# A nanobody against a Methylobacillus beta/gamma crystallin

How does a binder grip a surface where aromatic rings lie among acidic and basic side chains? Covering nonpolar surface is generally favorable, but polar groups that lose their water need new partners. This site on a beta/gamma crystallin from Methylobacillus poses that problem to a nanobody (VHH).

Target sequence: MKWFAMALSTWLLVFASVASASPYADKQVFEEDARQGILKEQSSRDHFQFRGLIVTEFDDSLNLCGEMNKSDEPEWTRFIKVFDKGTERFELVWIEPGDAASEVEDFKKDQFGSYWDRRCSSLR

Starting nanobody: QLQLVESGGGLVQAGGSMRLSCAASGTIRDYDMGWHRQAPGKQRELVAKIFDDVIYYDDSVKGRFTISRDNTKNTVYLQMNSLKVEDTAVYYCAAESALGSELTYWGQGTQVTVSS

Every structure here is predicted, and every outcome is inferred from those models rather than measured. Each round mutates the best design so far and is compared with it. Numbering is sequential along each chain and follows no antibody scheme.

## CDR1, CDR2 and the target's helical face

Round 1. What does R29T, which shortens and neutralizes a CDR1 side chain, do?

Prediction: It ranks worse, and Arg29 stays. Neither version can be placed reliably on the target, so contacts cannot explain the difference.

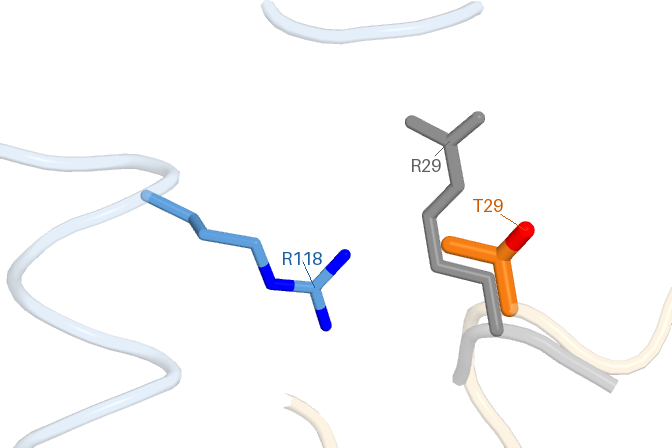
R29T near target Arg118, with the old side chain in gray, the new one in orange and the target in blue. Throughout, dashed lines are the polar contacts of just the one model drawn; some don't hold up in repeat predictions, and the text doesn't count them.

Round 2. How does the design fare with D32T, also in CDR1?

Prediction: It ranks far better and becomes the best design so far. The previously uncertain complex takes a defined shape, with Thr32 lying against target Phe107 and hydrogen bonding to target Gln111. Threonine's methyl and hydroxyl groups plausibly suit this mixed spot better than a carboxylate does.

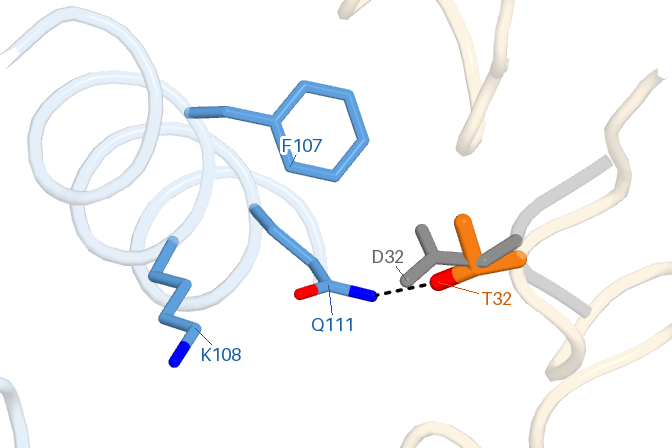
D32T with target Phe107, Lys108 and Gln111.

Round 3. What happens when D52G removes a CDR2 side chain?

Prediction: Binding is predicted to diminish sharply, so Asp52 stays. The aspartate rests against target Ser114, hydrogen bonds to it and forms a salt bridge with target Arg118. With glycine, no dependable binding arrangement emerges, probably because those side-chain interactions vanish and the loop loosens.

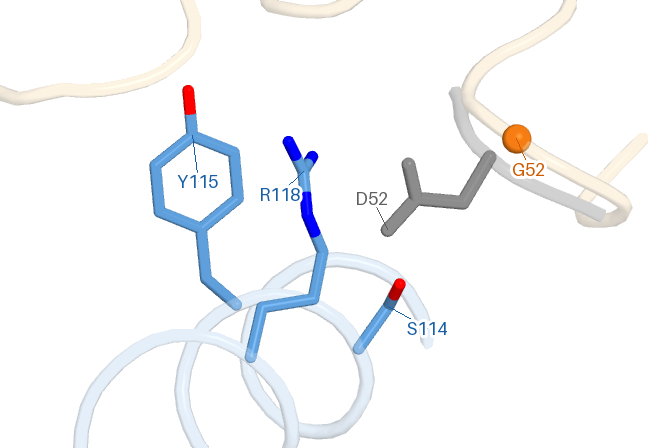
D52G beside target Ser114, Tyr115 and Arg118.

Round 4. Where does the CDR2 combination K49L/F51S/D52N rank?

Prediction: It ranks far worse and is dropped. Beforehand, Lys49 contacts target Phe107, Phe51 meets target Gln111 and Tyr115, and Asp52 engages target Ser114 and Arg118. Afterward, the nanobody's placement is uncertain. Losing the ring or the salt bridge could be responsible, but the effects cannot be separated.

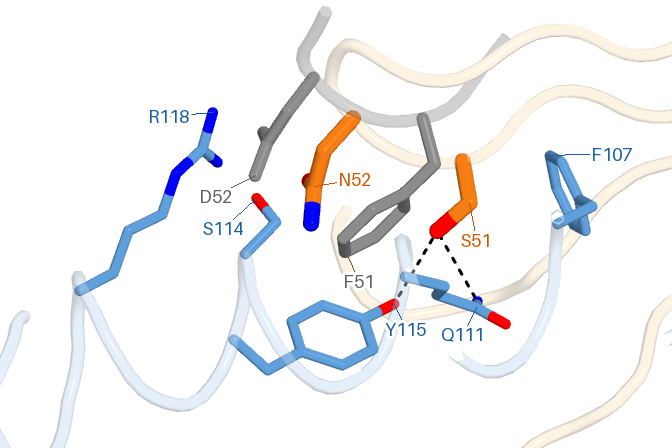
F51S/D52N amid target Phe107, Gln111, Ser114, Tyr115 and Arg118.

Round 5. What follows from D52I/A98P/G100S, spanning CDR2 and CDR3?

Prediction: The set ranks worse and is not kept. Ile52 still touches target Ser114 and Arg118 but lacks aspartate's hydrogen bond and salt bridge, although binder Asp53 now bonds to Ser114. Pro98 meets target Trp94 as alanine does, and position 100 trades a faint contact with target Leu92 for one with Glu91. The missing salt bridge is a plausible cause, though not an isolated one.

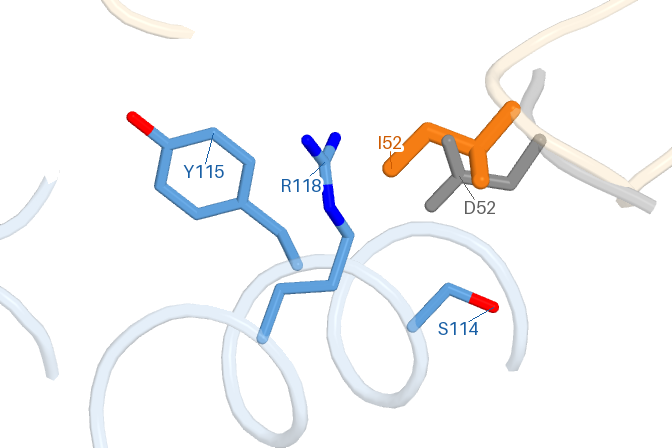
D52I with target Ser114, Tyr115 and Arg118.

Round 6. How does T32E, placing a longer acid in CDR1, compare?

Prediction: It is predicted to diminish binding, and Thr32 remains. Glu32 keeps the contact with target Phe107 and gains a salt bridge to target Lys108, but loses the hydrogen bond to target Gln111. Binder Lys49 also ends up near the like-charged Lys108. Since both acids trail threonine, a compact, neutral side chain seems to fit best.

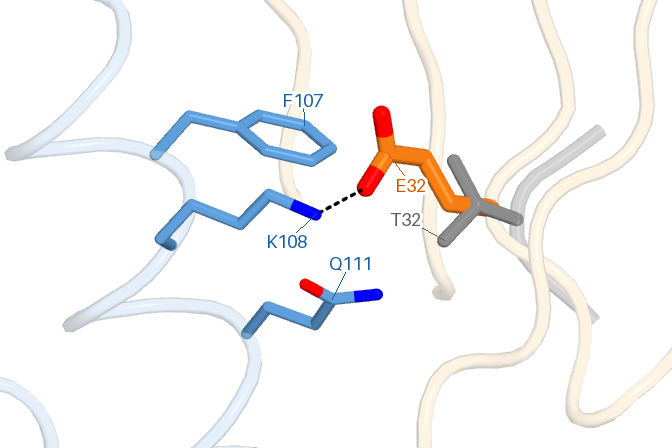
T32E next to target Phe107, Lys108 and Gln111.

Round 7. What is the effect of I50W in CDR2?

Prediction: The variant ranks far worse and is discarded. Ile50 only grazes target Phe107, yet with tryptophan the complex cannot be modelled convincingly. So faint a contact hardly explains this; the large ring may disturb the nanobody's own packing.

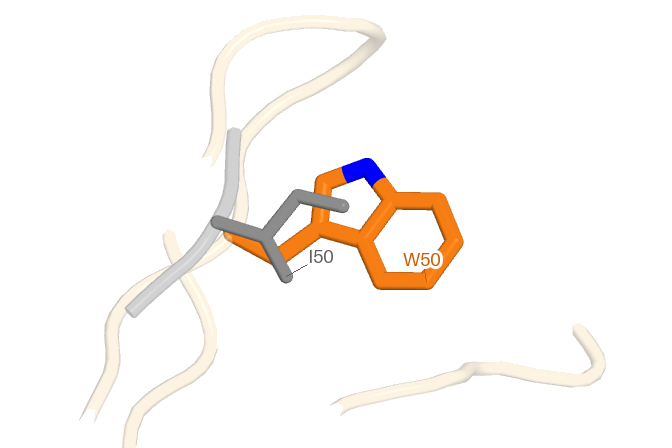
I50W, with no target residue close enough to be drawn.

## CDR3, CDR1 and the target's loops

Round 8. What comes of L99F, which puts an aromatic ring in CDR3?

Prediction: It is predicted to boost binding and is carried forward. Leu99 lies against target Glu91 and Tyr115, while Phe99 keeps those neighbors and also reaches target Val82 and Trp94. The broader ring appears to fill this largely nonpolar patch more completely. Meanwhile, binder Arg29 moves its salt bridge from target Asp59 to Asp60, which now also sits near binder Asp30.

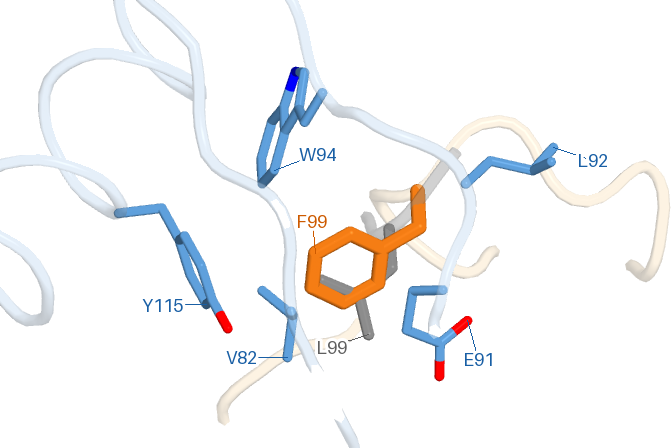
L99F among target Val82, Glu91, Leu92, Trp94 and Tyr115.

Round 9. How does R29W in CDR1 rank?

Prediction: It ranks worse, leaving Arg29 in place. Arginine pairs with target Asp60 and leans on target Arg118, despite the like charges of Arg118 and Arg119. Tryptophan merely brushes Arg118. The lost salt bridge and packing apparently outweigh any relief from repulsion, including that between binder Asp30 and target Asp60.

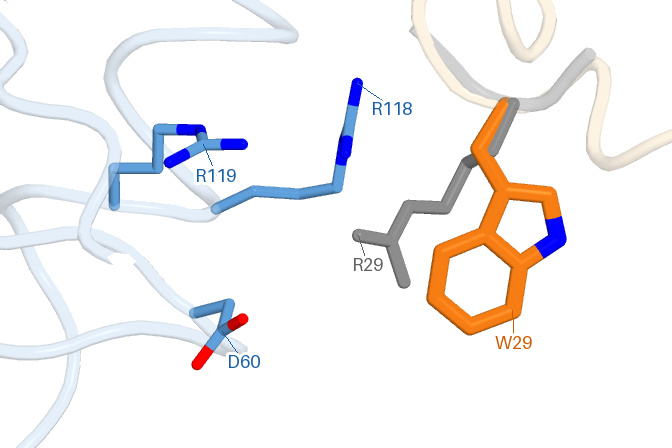
R29W with target Asp60, Arg118 and Arg119.

Round 10. What does G100M in CDR3 do?

Prediction: The ranking is essentially unchanged, and Gly100 stays. Glycine skims target Leu92, and methionine only skims Leu92 and Val93, suggesting that little of its added surface is buried. Binder Arg29 also switches from target Asp60 back to Asp59.

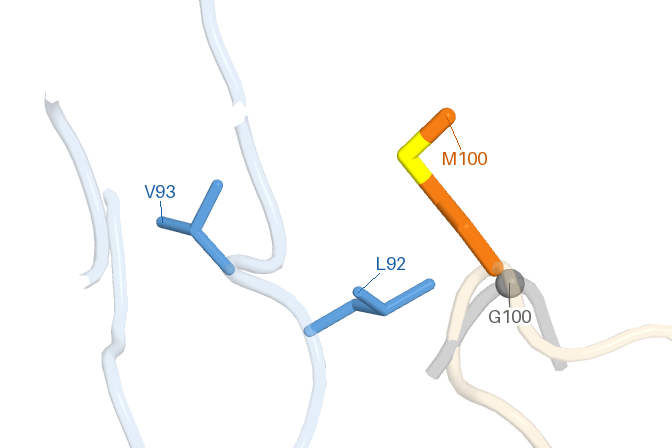
G100M beside target Leu92 and Val93.

Round 11. How does the design respond to D30G in CDR1?

Prediction: It ranks far worse, so Asp30 is retained. The aspartate sits against target Tyr115 and forms salt bridges with target Arg118 and Arg119, whereas glycine makes no lasting contact. Binder Lys62 also loses its salt bridge to target Glu103. New contacts from binder Phe51 to target Trp94 and Phe107, and a backbone hydrogen bond between binder Ala98 and Trp94, do not compensate. Pairing with the arginines seems well worth having an acid near target Asp60.

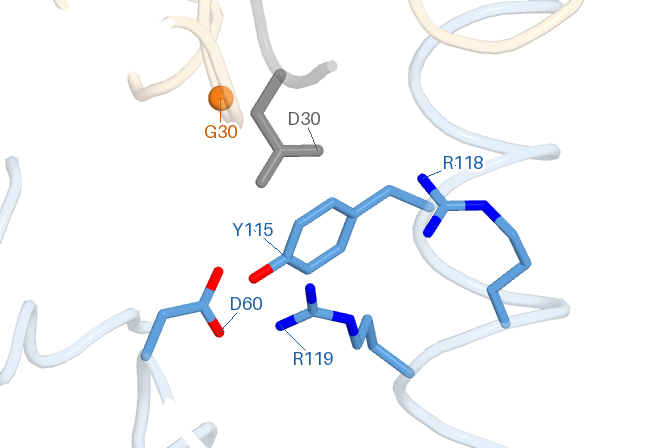
D30G with target Asp60, Tyr115, Arg118 and Arg119.

## CDR2, CDR3 and the target's aromatic residues

Round 12. What happens with A98P alone in CDR3?

Prediction: It ranks better and joins the best design so far. Both residues rest on target Trp94, so the contacts do not explain the gain; proline may stiffen the loop in a suitable shape. This suggests that the loss in round 5 comes from the other mutations, although position 99 has changed since then.

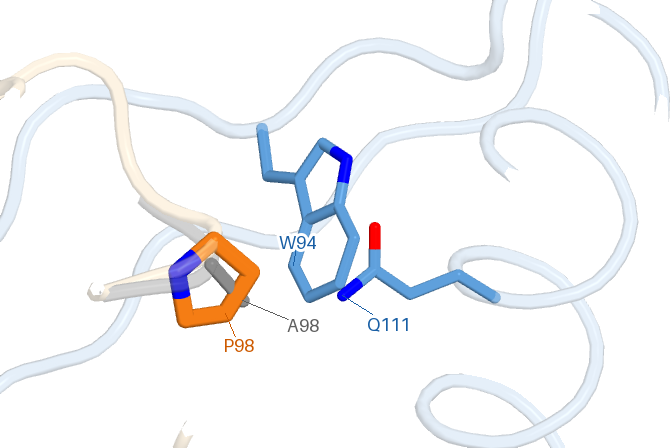
A98P near target Trp94 and Gln111.

Round 13. Where does I50Y in CDR2 leave the design?

Prediction: It is predicted to diminish binding, and Ile50 stays. Tyrosine touches target Phe107 as lightly as isoleucine does, while binder Arg29 loses its packing against target Arg118. Together with I50W, this suggests that large rings fit poorly here.

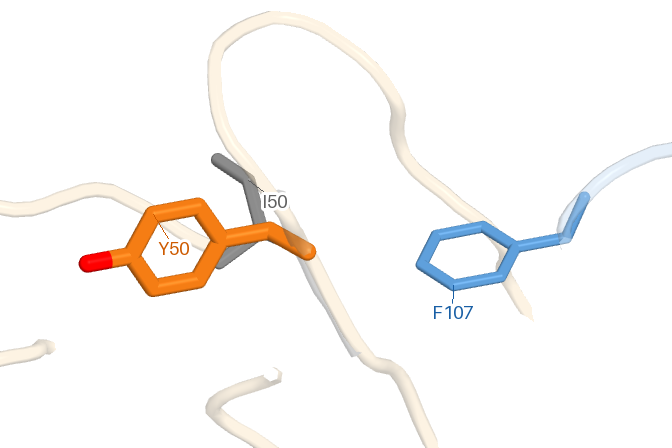
I50Y alongside target Phe107.

Round 14. How does the CDR3 combination G100D/E102S/T104V fare?

Prediction: It ranks better, and all three mutations are kept. Asp100 settles against target Leu92, which glycine hardly reaches. Positions 102 and 104 have no consistent target contact before or after. The closer fit may help, as may changes in loop shape or charge placement, but no single mutation can take the credit.

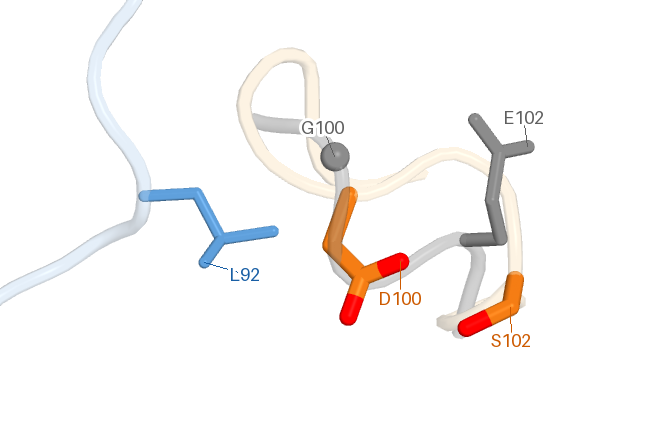
G100D/E102S with target Leu92.

Round 15. What results from F51Y/V54I/F99D, across CDR2 and CDR3?

Prediction: Predicted binding diminishes greatly, and the set is dropped. Beforehand, Phe51 touches target Trp94, Gln111 and Tyr115, Val54 meets target Phe107 and Asp110, and Phe99 covers the patch around target Val82 and Trp94. The variant has no reliable placement. An acid on that patch, close to target Glu91, is a likely liability, but the bulkier CDR2 residues could contribute.

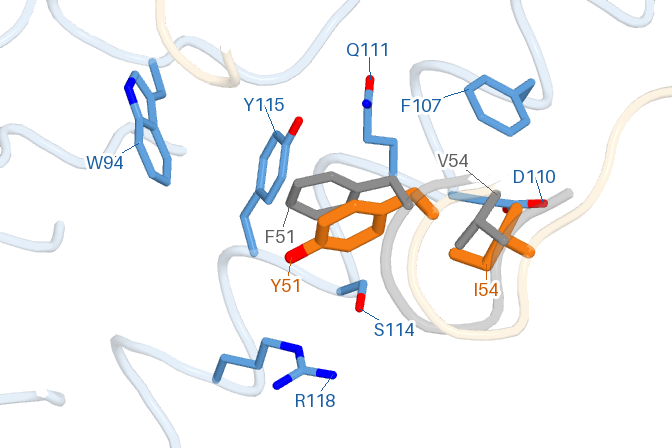
F51Y/V54I amid target Trp94, Phe107, Asp110, Gln111, Ser114, Tyr115 and Arg118.

Round 16. What does removing a CDR2 charge with K49V do?

Prediction: The design ranks about the same, so Lys49 stays. Both side chains lie against target Phe107, which suggests that this contact uses lysine's hydrocarbon stem more than its charge.

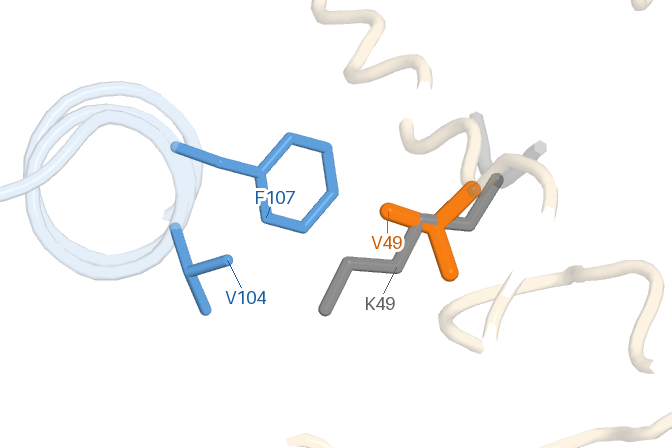
K49V near target Val104 and Phe107.

Round 17. How does F99R in CDR3 compare?

Prediction: It ranks worse, and Phe99 is retained. Arginine forms a salt bridge with target Glu91, hydrogen bonds to target Tyr115 and touches target Leu92 and Trp94. However, it gives up the ring's packing against target Val82 and Tyr115. The new polar bonds probably fail to repay that loss and the cost of stripping water from a charge.

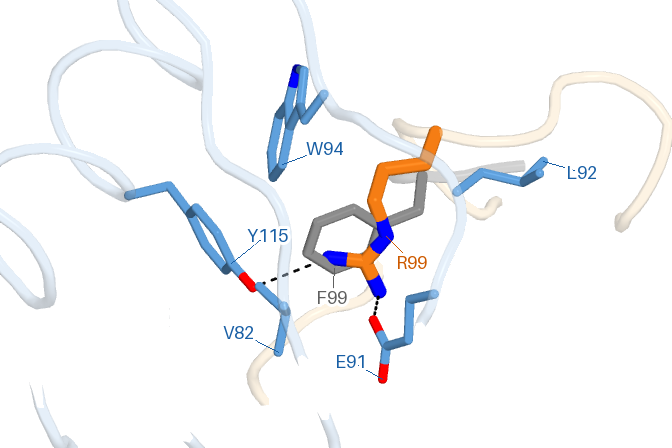
F99R among target Val82, Glu91, Leu92, Trp94 and Tyr115.

Round 18. What is the effect of F51L in CDR2?

Prediction: It is predicted to diminish binding sharply, so Phe51 stays. Phenylalanine spans target Trp94, Gln111 and Tyr115, while leucine reaches only Gln111. Binder Asp52 also stops packing against target Ser114. Being nonpolar seems insufficient here without the ring's reach and flat face.

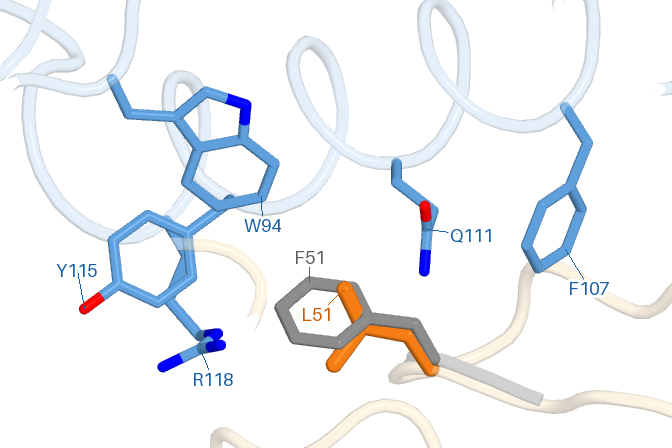
F51L with target Trp94, Phe107, Gln111, Tyr115 and Arg118.

## The whole interface

The overall best design comes from round 14. It carries D32T/A98P/L99F/G100D/E102S/T104V, ranks far better than the start and has a confidently predicted interface.

Final nanobody: QLQLVESGGGLVQAGGSMRLSCAASGTIRDYTMGWHRQAPGKQRELVAKIFDDVIYYDDSVKGRFTISRDNTKNTVYLQMNSLKVEDTAVYYCAAESPFDSSLVYWGQGTQVTVSS

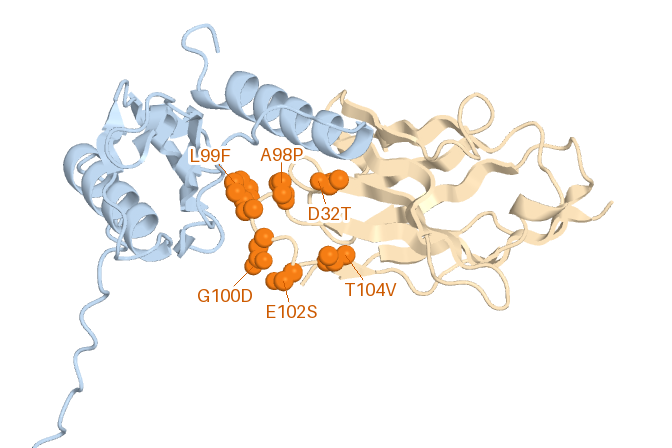
The final complex, with the target in pale blue, the nanobody in pale orange and the side chains that differ from the start as orange spheres.

The predictions favor a binder with an aromatic center and matched charges beside it. Phenylalanines at binder positions 51 and 99 cover target Trp94 and Tyr115, with Pro98 also against Trp94. Binder Asp30 pairs with target Arg118 and Arg119, Asp52 with target Ser114 and Arg118, and Arg29 with target Asp60.

Around target Phe107, the models favor a small, neutral Thr32 that can hydrogen bond to target Gln111. Binder Val54, Tyr56 and either lysine or valine at 49 also line Phe107, although positions 54 and 56 are never varied alone. Asp100, Ser102 and Val104 are supported only as a group.

The changes to avoid, by these predictions, are removing the acids at 30 or 52, placing an acid at 32, putting a large ring at 50, replacing Arg29 with threonine or tryptophan, and trading the rings for leucine at 51 or for leucine or arginine at 99.